Student: What stands out at this site on Leptospira TsaE?

Tutor: A phenylalanine, next to an alanine in a loop that leads into a strand. Every structure and outcome we discuss is a computed prediction, untested by experiment.

Student: The target sequence is: MIKNFVSVPLGKIKPILSALNQNIDNLLSEKKFPCILFSGDLGAGKTTFIRKWMDSRDSGELVNSPTFALHNLYDLNDIPVHHFDLYRIKDISELFELGFDEIWGKEGISLIEWWEIAESMLPKEGRLYLNIEHDTLETRNYTLETSA

The starting design, a 90-residue minibinder, is: QLKIDSPNLKVRLTMYIVAGGARDKDGNLKPNGYFHMDITINGKSVKQIFKLTDSQVEAMRKLVEETKAAGSDQKKLISVYRRIVDVLEQ

Structure prediction before any mutation:
């Protein structure tokens, strides 16, 4: 299934958050642990979207940490939430050494930026693809795709 | 950025560097690796892993030592955390 959100102002992403959360909650109800796979150029707004999404799951103040972390683990409303940014990963062997294959598809919710190097490690079920593309300086296009 | 000048702010830091996460072109383990930080501020926690660049390694080793030396001194812990963020954002 594919949902498109065209010319969305940067501050008006609630419809995308709602659609994403419905898919996440459906997967969790089936005892599947979602991997949300983010695509889009540097500066398209992936990290900002992820933080707004975390606010939608738990309205408490998050620890403000550097956005360049390889892996962040939060407890949001008693659900482990993993945020990965694989931009600096050069070899898939690093991901196995870090044990990320023991997380993806096996616990919590995983939000993964720059996921493509990890494709072969990712579970085939429970993938949600979120593409963020520039439209204008103040708008973005979003595409949410679920794997069949 | 988190504002850290509240007088009732409580900070806990646990951190270490894991050597040998990546190999250079000759197959040798790099002297730097992954920097692990578990930070709790006012009861909210995040556990983090960073891949350090070569330029970040020595500064981070010093900050790990300062964190150990700070113990439970909240002003020192907040100061070390701000400097960790500065190094990681370079």
């Amino acid at each position: 299934m594919i949902k498109n959100f065209v010319s969305v102002p940067l501050g008006k992403i609630k419809p995308i958050l709602s659609a994403l959360n419905q898919n996440i909650d459906n997967l969790l109800s089936e005892k599947k642990f979602p991997c949300i796979l983010f695509s889009g150029d540097l500066g398209a707004g992936k990290t900002t979207f992820i933080r707004k999404w975390m606010d939608s799951r738990d309205s408490g103040e998050l620890v403000n940490s550097p956005t360049f972390a390889l892996h962040n683990l939060y407890d949001l409303n008693d659900i482990p939430v993993h945020h990965f940014d694989l931009y600096r990963i050069k070899d898939i062997s690093e991901l196995f050494e870090l044990g990320f294959d023991e997380i993806w598809g096996k616990e919590g919710i995983s939000l993964i930026e720059w996921w493509e190097i990890a494709e072969s490690m990712l579970p085939k079920e429970g993938r949600l693809y979120l593409n963020i593309e520039h439209d204008t300086l103040e708008t973005r296009n979003y595409t949410l795709e679920t794997s069949a | 950025q988190l504002k850290i000048d509240s007088p009732n702010l409580k900070v806990r830091l646990t951190m270490y560097i894991v050597a040998g996460g990546a190999r250079d072109k000759d197959g040798n383990l790099k002297p730097n690796g992954y920097f692990h930080m578990d930070i709790t501020i006012n009861g909210k926690s995040v556990k983090q892993i960073f891949k350090l660049t070569d330029s970040q390694v020595e500064a981070m080793r010093k900050l790990v030592e300062e964190t150990k030396a700070a113990g439970s001194d909240q002003k020192k812990l907040i100061s070390v955390y701000r400097r960790i963020v500065d190094v990681l954002e370079q």

How do they fit together?

Tutor: The binder's third strand pairs with the target's strand from Leu70 to Leu73. The binder's second helix rests against the target loop holding Pro66 and that phenylalanine, Phe68. We compare each trial with the best design so far, the baseline.

Student: With p.Gln1Thr + p.Phe50Met in the binder, would the complex be more or less stable?

Tutor: Much less stable, by prediction. The binder's Phe50 lies against the target's Pro66, Phe68 and Ala69, while methionine keeps only Ala69. Thr1 loses glutamine's backbone hydrogen bond to the target's Asn64, and the binder's Val85 leaves Pro66. A flexible chain may fill this loop less well than a flat ring, but either swap could be responsible.

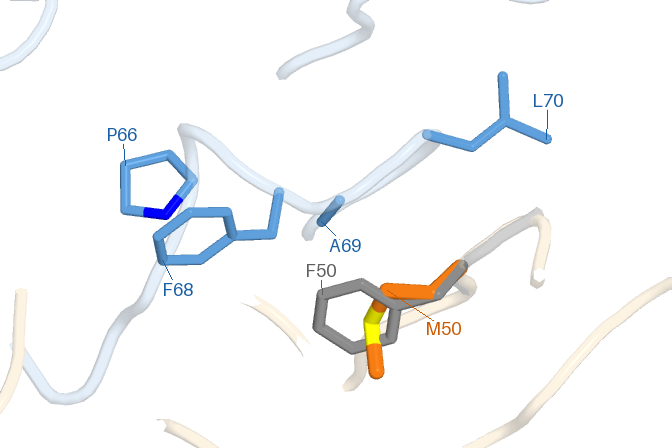
The p.Phe50Met swap near the target's Pro66, Phe68, Ala69 and Leu70, with the old side chain gray, the new one orange and target residues blue. Dashes in these pictures mark polar contacts in a single prediction; only those that persist from model to model count as bonds in the text.

Student: Does p.Gly33His strengthen binding?

Tutor: Yes, it is predicted to, and it becomes the baseline. Neither glycine nor histidine makes steady contact with the target, but the binder's Gly21 gains a backbone hydrogen bond to the target's Glu97. The effect may be indirect, perhaps through steadying the binder's second strand, where His33 sits.

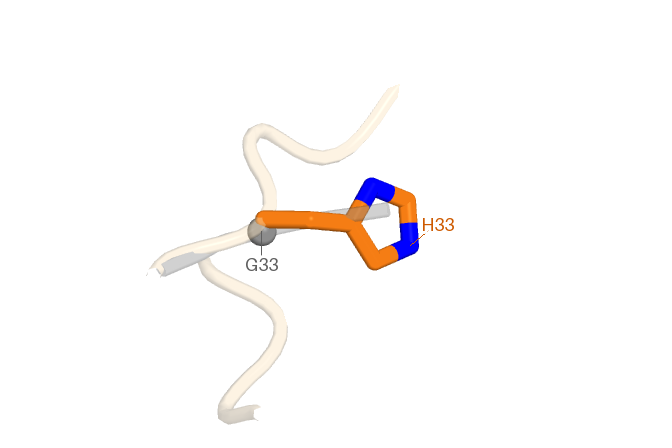
The p.Gly33His swap, with no target residue near enough to draw.

Student: What's the likely effect of p.Leu2Arg?

Tutor: Likely no real change in predicted binding, so the baseline stays. Leu2, at the binder's tip, only grazes the target's Val63 and Asn64, and arginine grazes just Asn64.

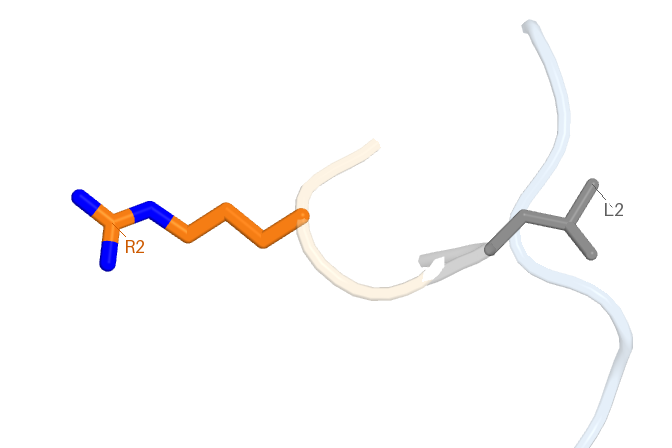
The p.Leu2Arg swap, with the old binder laid onto the new pose and no target residue in range.

Student: Is p.Gln1Asn + p.Leu2Ser a help, a hindrance or neither?

Tutor: Neither, the predictions say, and we leave both out. Gln1 only brushes the target's Asn64 and Ser65 in this baseline, and Asn1 still brushes Asn64. Ser2 has no steady contact, while the binder's Ile41 settles against the target's Val63. The tip seems to contribute little.

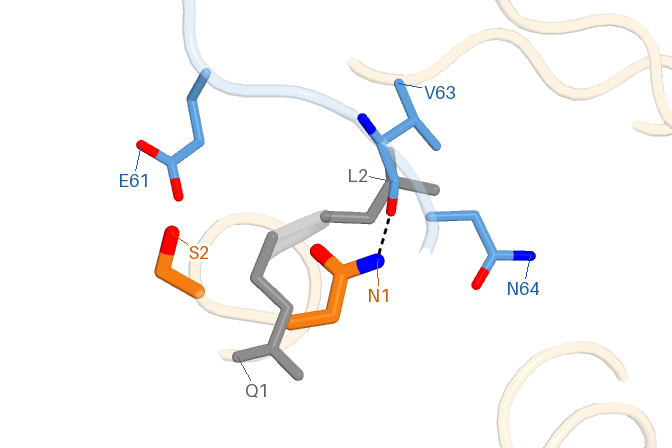
The p.Gln1Asn + p.Leu2Ser swaps near the target's Glu61, Val63 and Asn64, with the old binder laid onto the new pose.

Student: How does the p.Lys44His variant bind compared with the baseline?

Tutor: More weakly, in the model, so it is dropped. Lys44, on the binder's third strand, just reaches the target's Glu61, and histidine loses that touch. Being shorter and mostly uncharged, it probably suits this acidic patch less well.

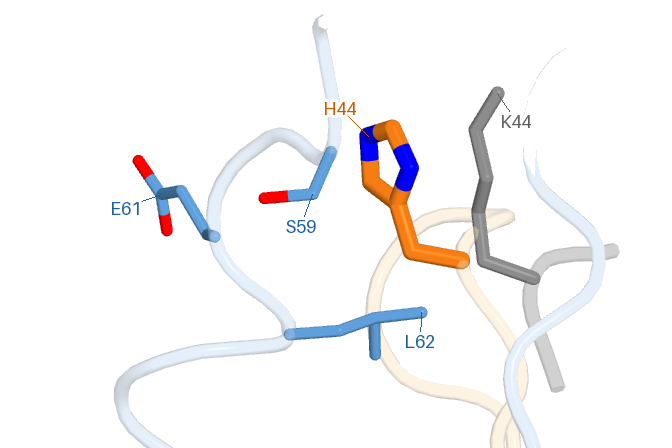
The p.Lys44His swap near the target's Ser59, Glu61 and Leu62.

Student: What would you anticipate from p.Phe50Met + p.Lys51Asn?

Tutor: A steep decline in predicted binding. Met50 keeps the target's Ala69 but loses Phe68. The binder's Lys51 lies along the target's Arg88, hydrogen bonds to its backbone and forms a salt bridge with Glu94. Short, neutral asparagine makes only glancing contacts there. New contacts elsewhere, including a salt bridge from the binder's Lys44 to the target's Asp58, evidently don't compensate. Neither swap is kept.

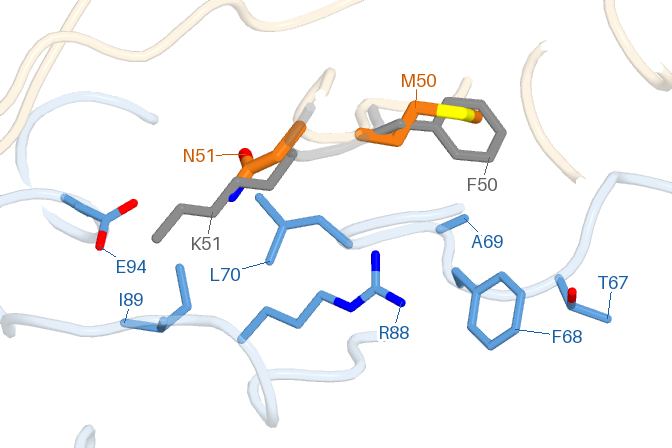
The p.Phe50Met + p.Lys51Asn swaps near the target's Phe68, Ala69, Arg88 and Glu94.

Student: Would p.Val46Trp + p.Lys47His make the complex more or less stable?

Tutor: Less stable, as computed, so the baseline holds. Trp46 keeps valine's contact with the target's Tyr74 and adds Val63. His47 preserves the backbone pairing with the target's Leu73 but loses lysine's packing against it. That loss may matter, or tryptophan may be too bulky; this trial can't separate them.

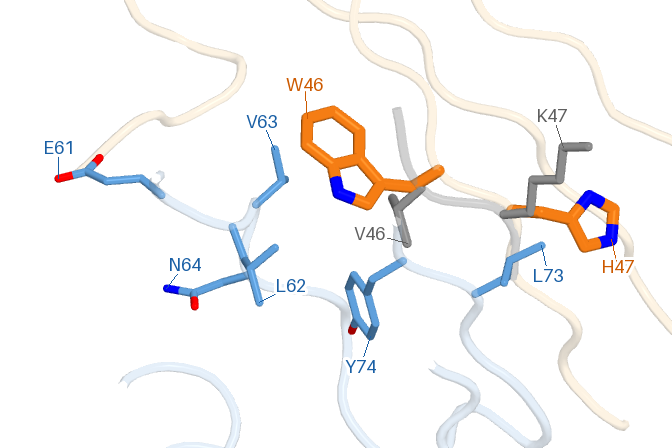
The p.Val46Trp + p.Lys47His swaps near the target's Val63, Leu73 and Tyr74.

Student: Does p.Leu2Thr strengthen binding?

Tutor: No, predicted binding stays about the same, and leucine remains. Threonine skims the target's Asn64 and loses the faint touch on Val63. Position 2 appears to tolerate quite different side chains.

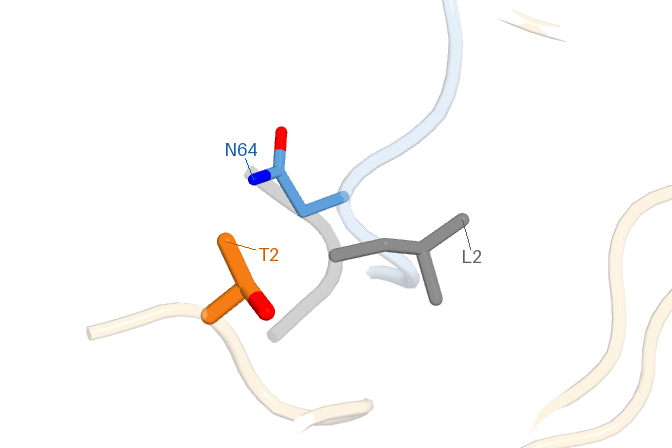
The p.Leu2Thr swap near the target's Asn64, with the old binder laid onto the new pose.

Student: What's the likely effect of p.Lys47Thr + p.Lys51Trp?

Tutor: Likely a large loss in modelled binding, so both lysines stay. The variant has no reliable placement on the target, so I can't describe new contacts. It gives up the side chain lying along the target's Leu73 and the charge pairing with Glu94, and either could matter.

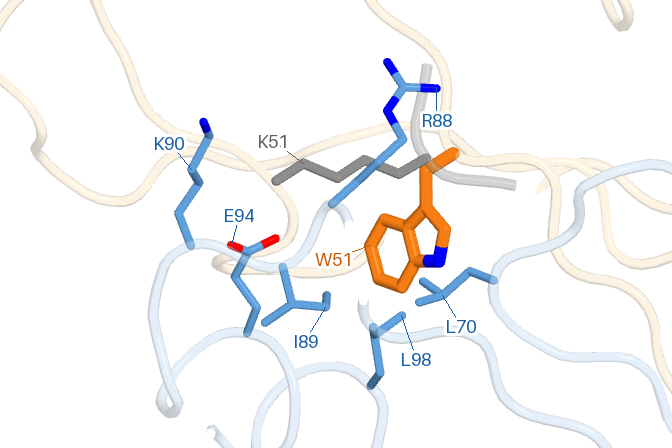
The p.Lys51Trp swap near the target's Leu70, Arg88 and Glu94, with the variant laid onto the earlier design's pose.

Student: What's your verdict on p.Leu52Val?

Tutor: Neither help nor hindrance to predicted binding, and it isn't adopted. This binder loop position has no steady target contact with either side chain. The binder's Gln1 regains its backbone hydrogen bond to the target's Asn64, to no evident benefit.

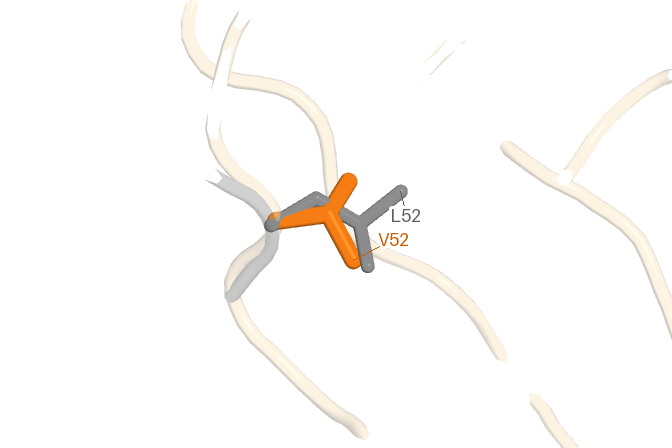
The p.Leu52Val swap, with no target residue close enough to show.

Student: Describe how p.Leu2Arg + p.Tyr34Arg binds relative to the baseline.

Tutor: Far more weakly, by prediction, so we discard it. Tyr34, on the binder's second strand, rests against the target's Leu70 and Leu98 and hydrogen bonds to Glu94. Arginine retains only Leu98, and the bond from the binder's Gly21 to Glu97 disappears, despite some added packing elsewhere. Arg2 again just grazes Asn64 and makes no real difference alone, which points to the loss of tyrosine.

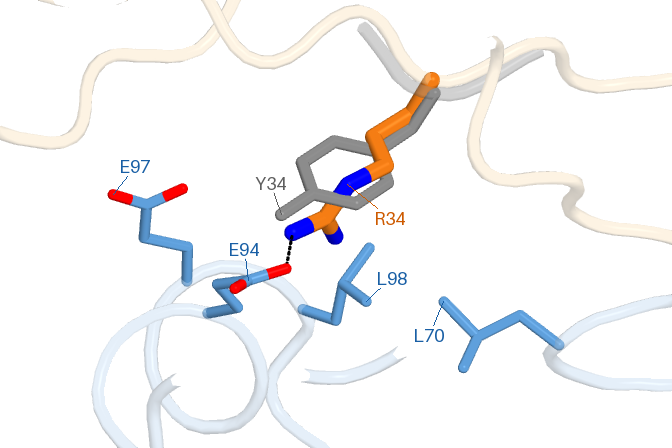
The p.Tyr34Arg swap near the target's Leu70, Glu94, Glu97 and Leu98.

Student: What outcome would you expect from p.Tyr34Lys + p.Lys44Leu?

Tutor: A large predicted decline, and the baseline stands. The model finds no convincing arrangement for this complex. The binder loses both its ring against the target's leucines and its positive charge near Glu61, so the blame can't be divided.

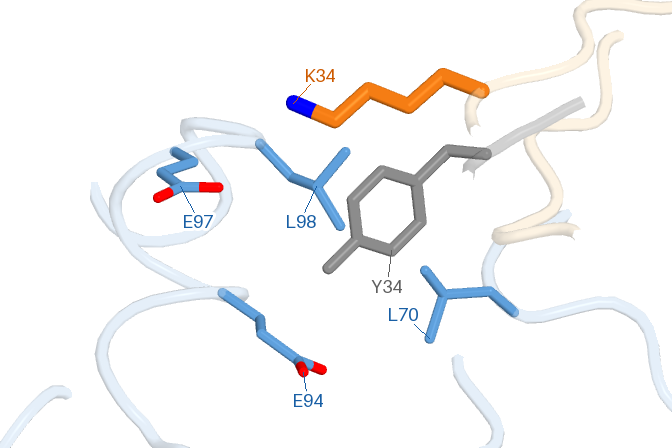
The p.Tyr34Lys swap near the target's Leu70, Glu94, Glu97 and Leu98.

Student: With p.Tyr34Ile + p.Phe50Met, is the complex more or less stable?

Tutor: Far less stable, as modelled, again without a trustworthy pose, so neither is kept. Both replacements are hydrophobic, but the rings against the target's Leu70 and Phe68 are gone, as is the hydroxyl that bonds to Glu94. I infer that greasiness alone isn't enough at one or both positions.

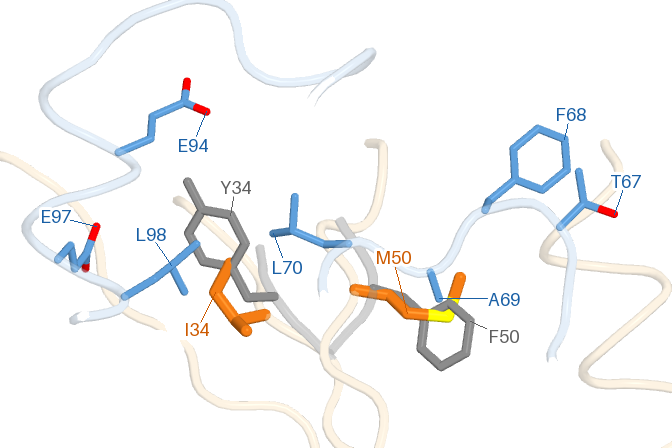
The p.Tyr34Ile + p.Phe50Met swaps near the target's Phe68, Ala69, Leu70 and Leu98.

Student: Does p.Gly21Asp + p.Lys44Arg strengthen binding?

Tutor: Yes, predicted binding improves, and both join His33 in the baseline. Where lysine only brushes the target's Glu61, Arg44 forms a salt bridge with Asp58, lies against Gly60 and hydrogen bonds to the Glu61 backbone. Its broad, charged end can serve several partners at once. Asp21 keeps the backbone bond to the target's Glu97, though it brings like charges close, and the binder's Tyr34 now bonds to Glu97 too. Arginine looks the likelier contributor, but no trial isolates it.

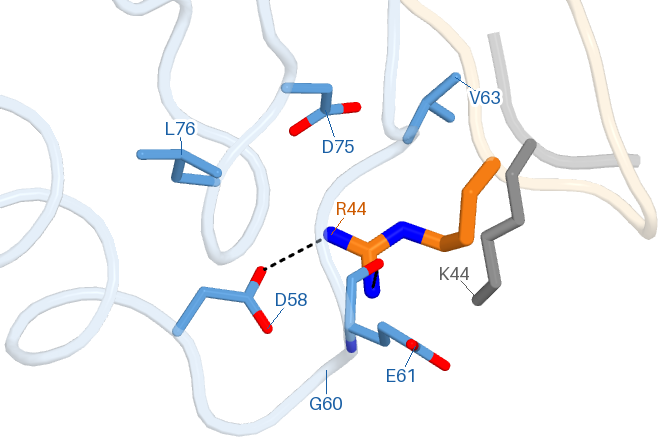
The p.Lys44Arg swap near the target's Asp58, Gly60 and Glu61.

Student: What's the likely effect of p.Ile49Phe?

Tutor: Likely a large loss in computed binding, so isoleucine stays. Both residues pair with the backbone of the target's Leu70 and His71 and sit against His71. The binder's Tyr81 even gains a hydrogen bond to the target's Asn64 backbone. The contacts don't explain this result, though a ring may fit less comfortably than branched isoleucine.

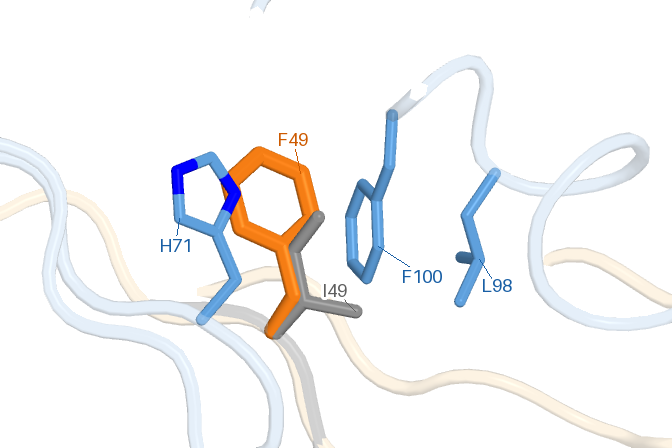
The p.Ile49Phe swap near the target's His71, Leu98 and Phe100.

Student: Is p.Tyr34His a help, a hindrance or neither?

Tutor: A predicted hindrance, so it is set aside. Tyrosine touches the target's Leu70, Glu97 and Leu98 and hydrogen bonds to Glu97, whereas histidine keeps only Leu98. The binder's Asp21 and Gln48 also lose hydrogen bonds, although its residues 22, 23 and 32 gain contacts around the target's Ser93 and Glu94. The smaller ring apparently can't span both leucines and a glutamate.

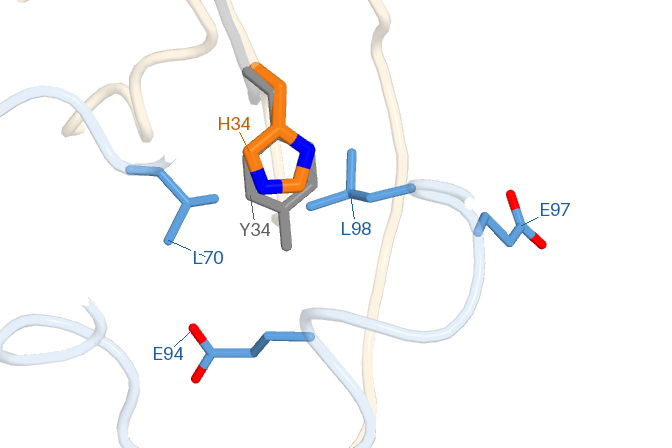
The p.Tyr34His swap near the target's Leu70, Glu94, Glu97 and Leu98.

Student: How does p.Tyr81Phe bind compared with the baseline?

Tutor: More weakly, according to the prediction. Tyr81, on the binder's second helix, sits against the target's Pro66, while phenylalanine hardly reaches it. Only the hydroxyl differs, so it may help position the ring, even though it makes no steady hydrogen bond to the target in this baseline.

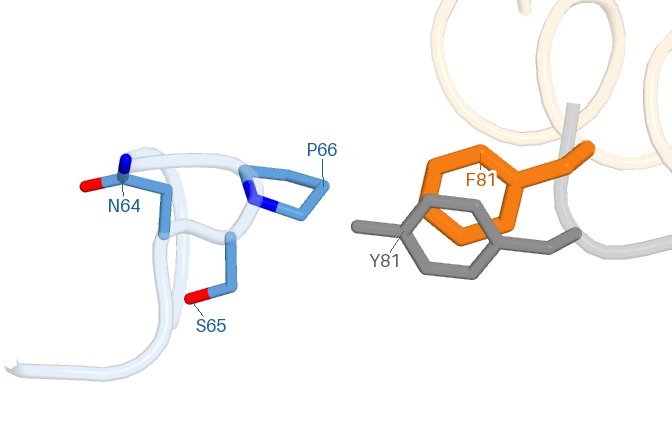
The p.Tyr81Phe swap near the target's Asn64, Ser65 and Pro66.

Student: Which design is best overall?

Tutor: The one carrying p.Gly21Asp + p.Gly33His + p.Lys44Arg, predicted to bind far better than the start, with a confidently modelled interface. Its sequence is: QLKIDSPNLKVRLTMYIVAGDARDKDGNLKPNHYFHMDITINGRSVKQIFKLTDSQVEAMRKLVEETKAAGSDQKKLISVYRRIVDVLEQ

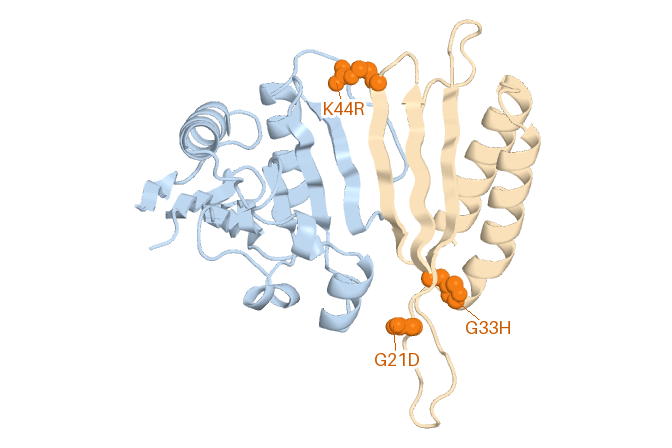
The whole final complex, with the target pale blue, the binder pale orange and side chains that differ from the start as orange spheres.

Student: So what does this target want from a binder?

Tutor: The predictions favor a strand paired with the target's Leu70 to Leu73, with isoleucine at binder position 49 against His71. They favor tyrosine at 34, bridging the target's leucines and a glutamate, and tyrosine at 81 against Pro66. Phenylalanine at 50 appears to suit the Phe68 loop, though it is never swapped alone.

Long, positive side chains appear to suit both ends of the strand: arginine at 44 by the target's Asp58, and lysine at 51 by Glu94, again judging from combined swaps. Histidine at 33 is favored without steady contact, while positions 2 and 52 seem tolerant. The predictions argue against histidine at 34 or 44, and against phenylalanine at 49 or 81.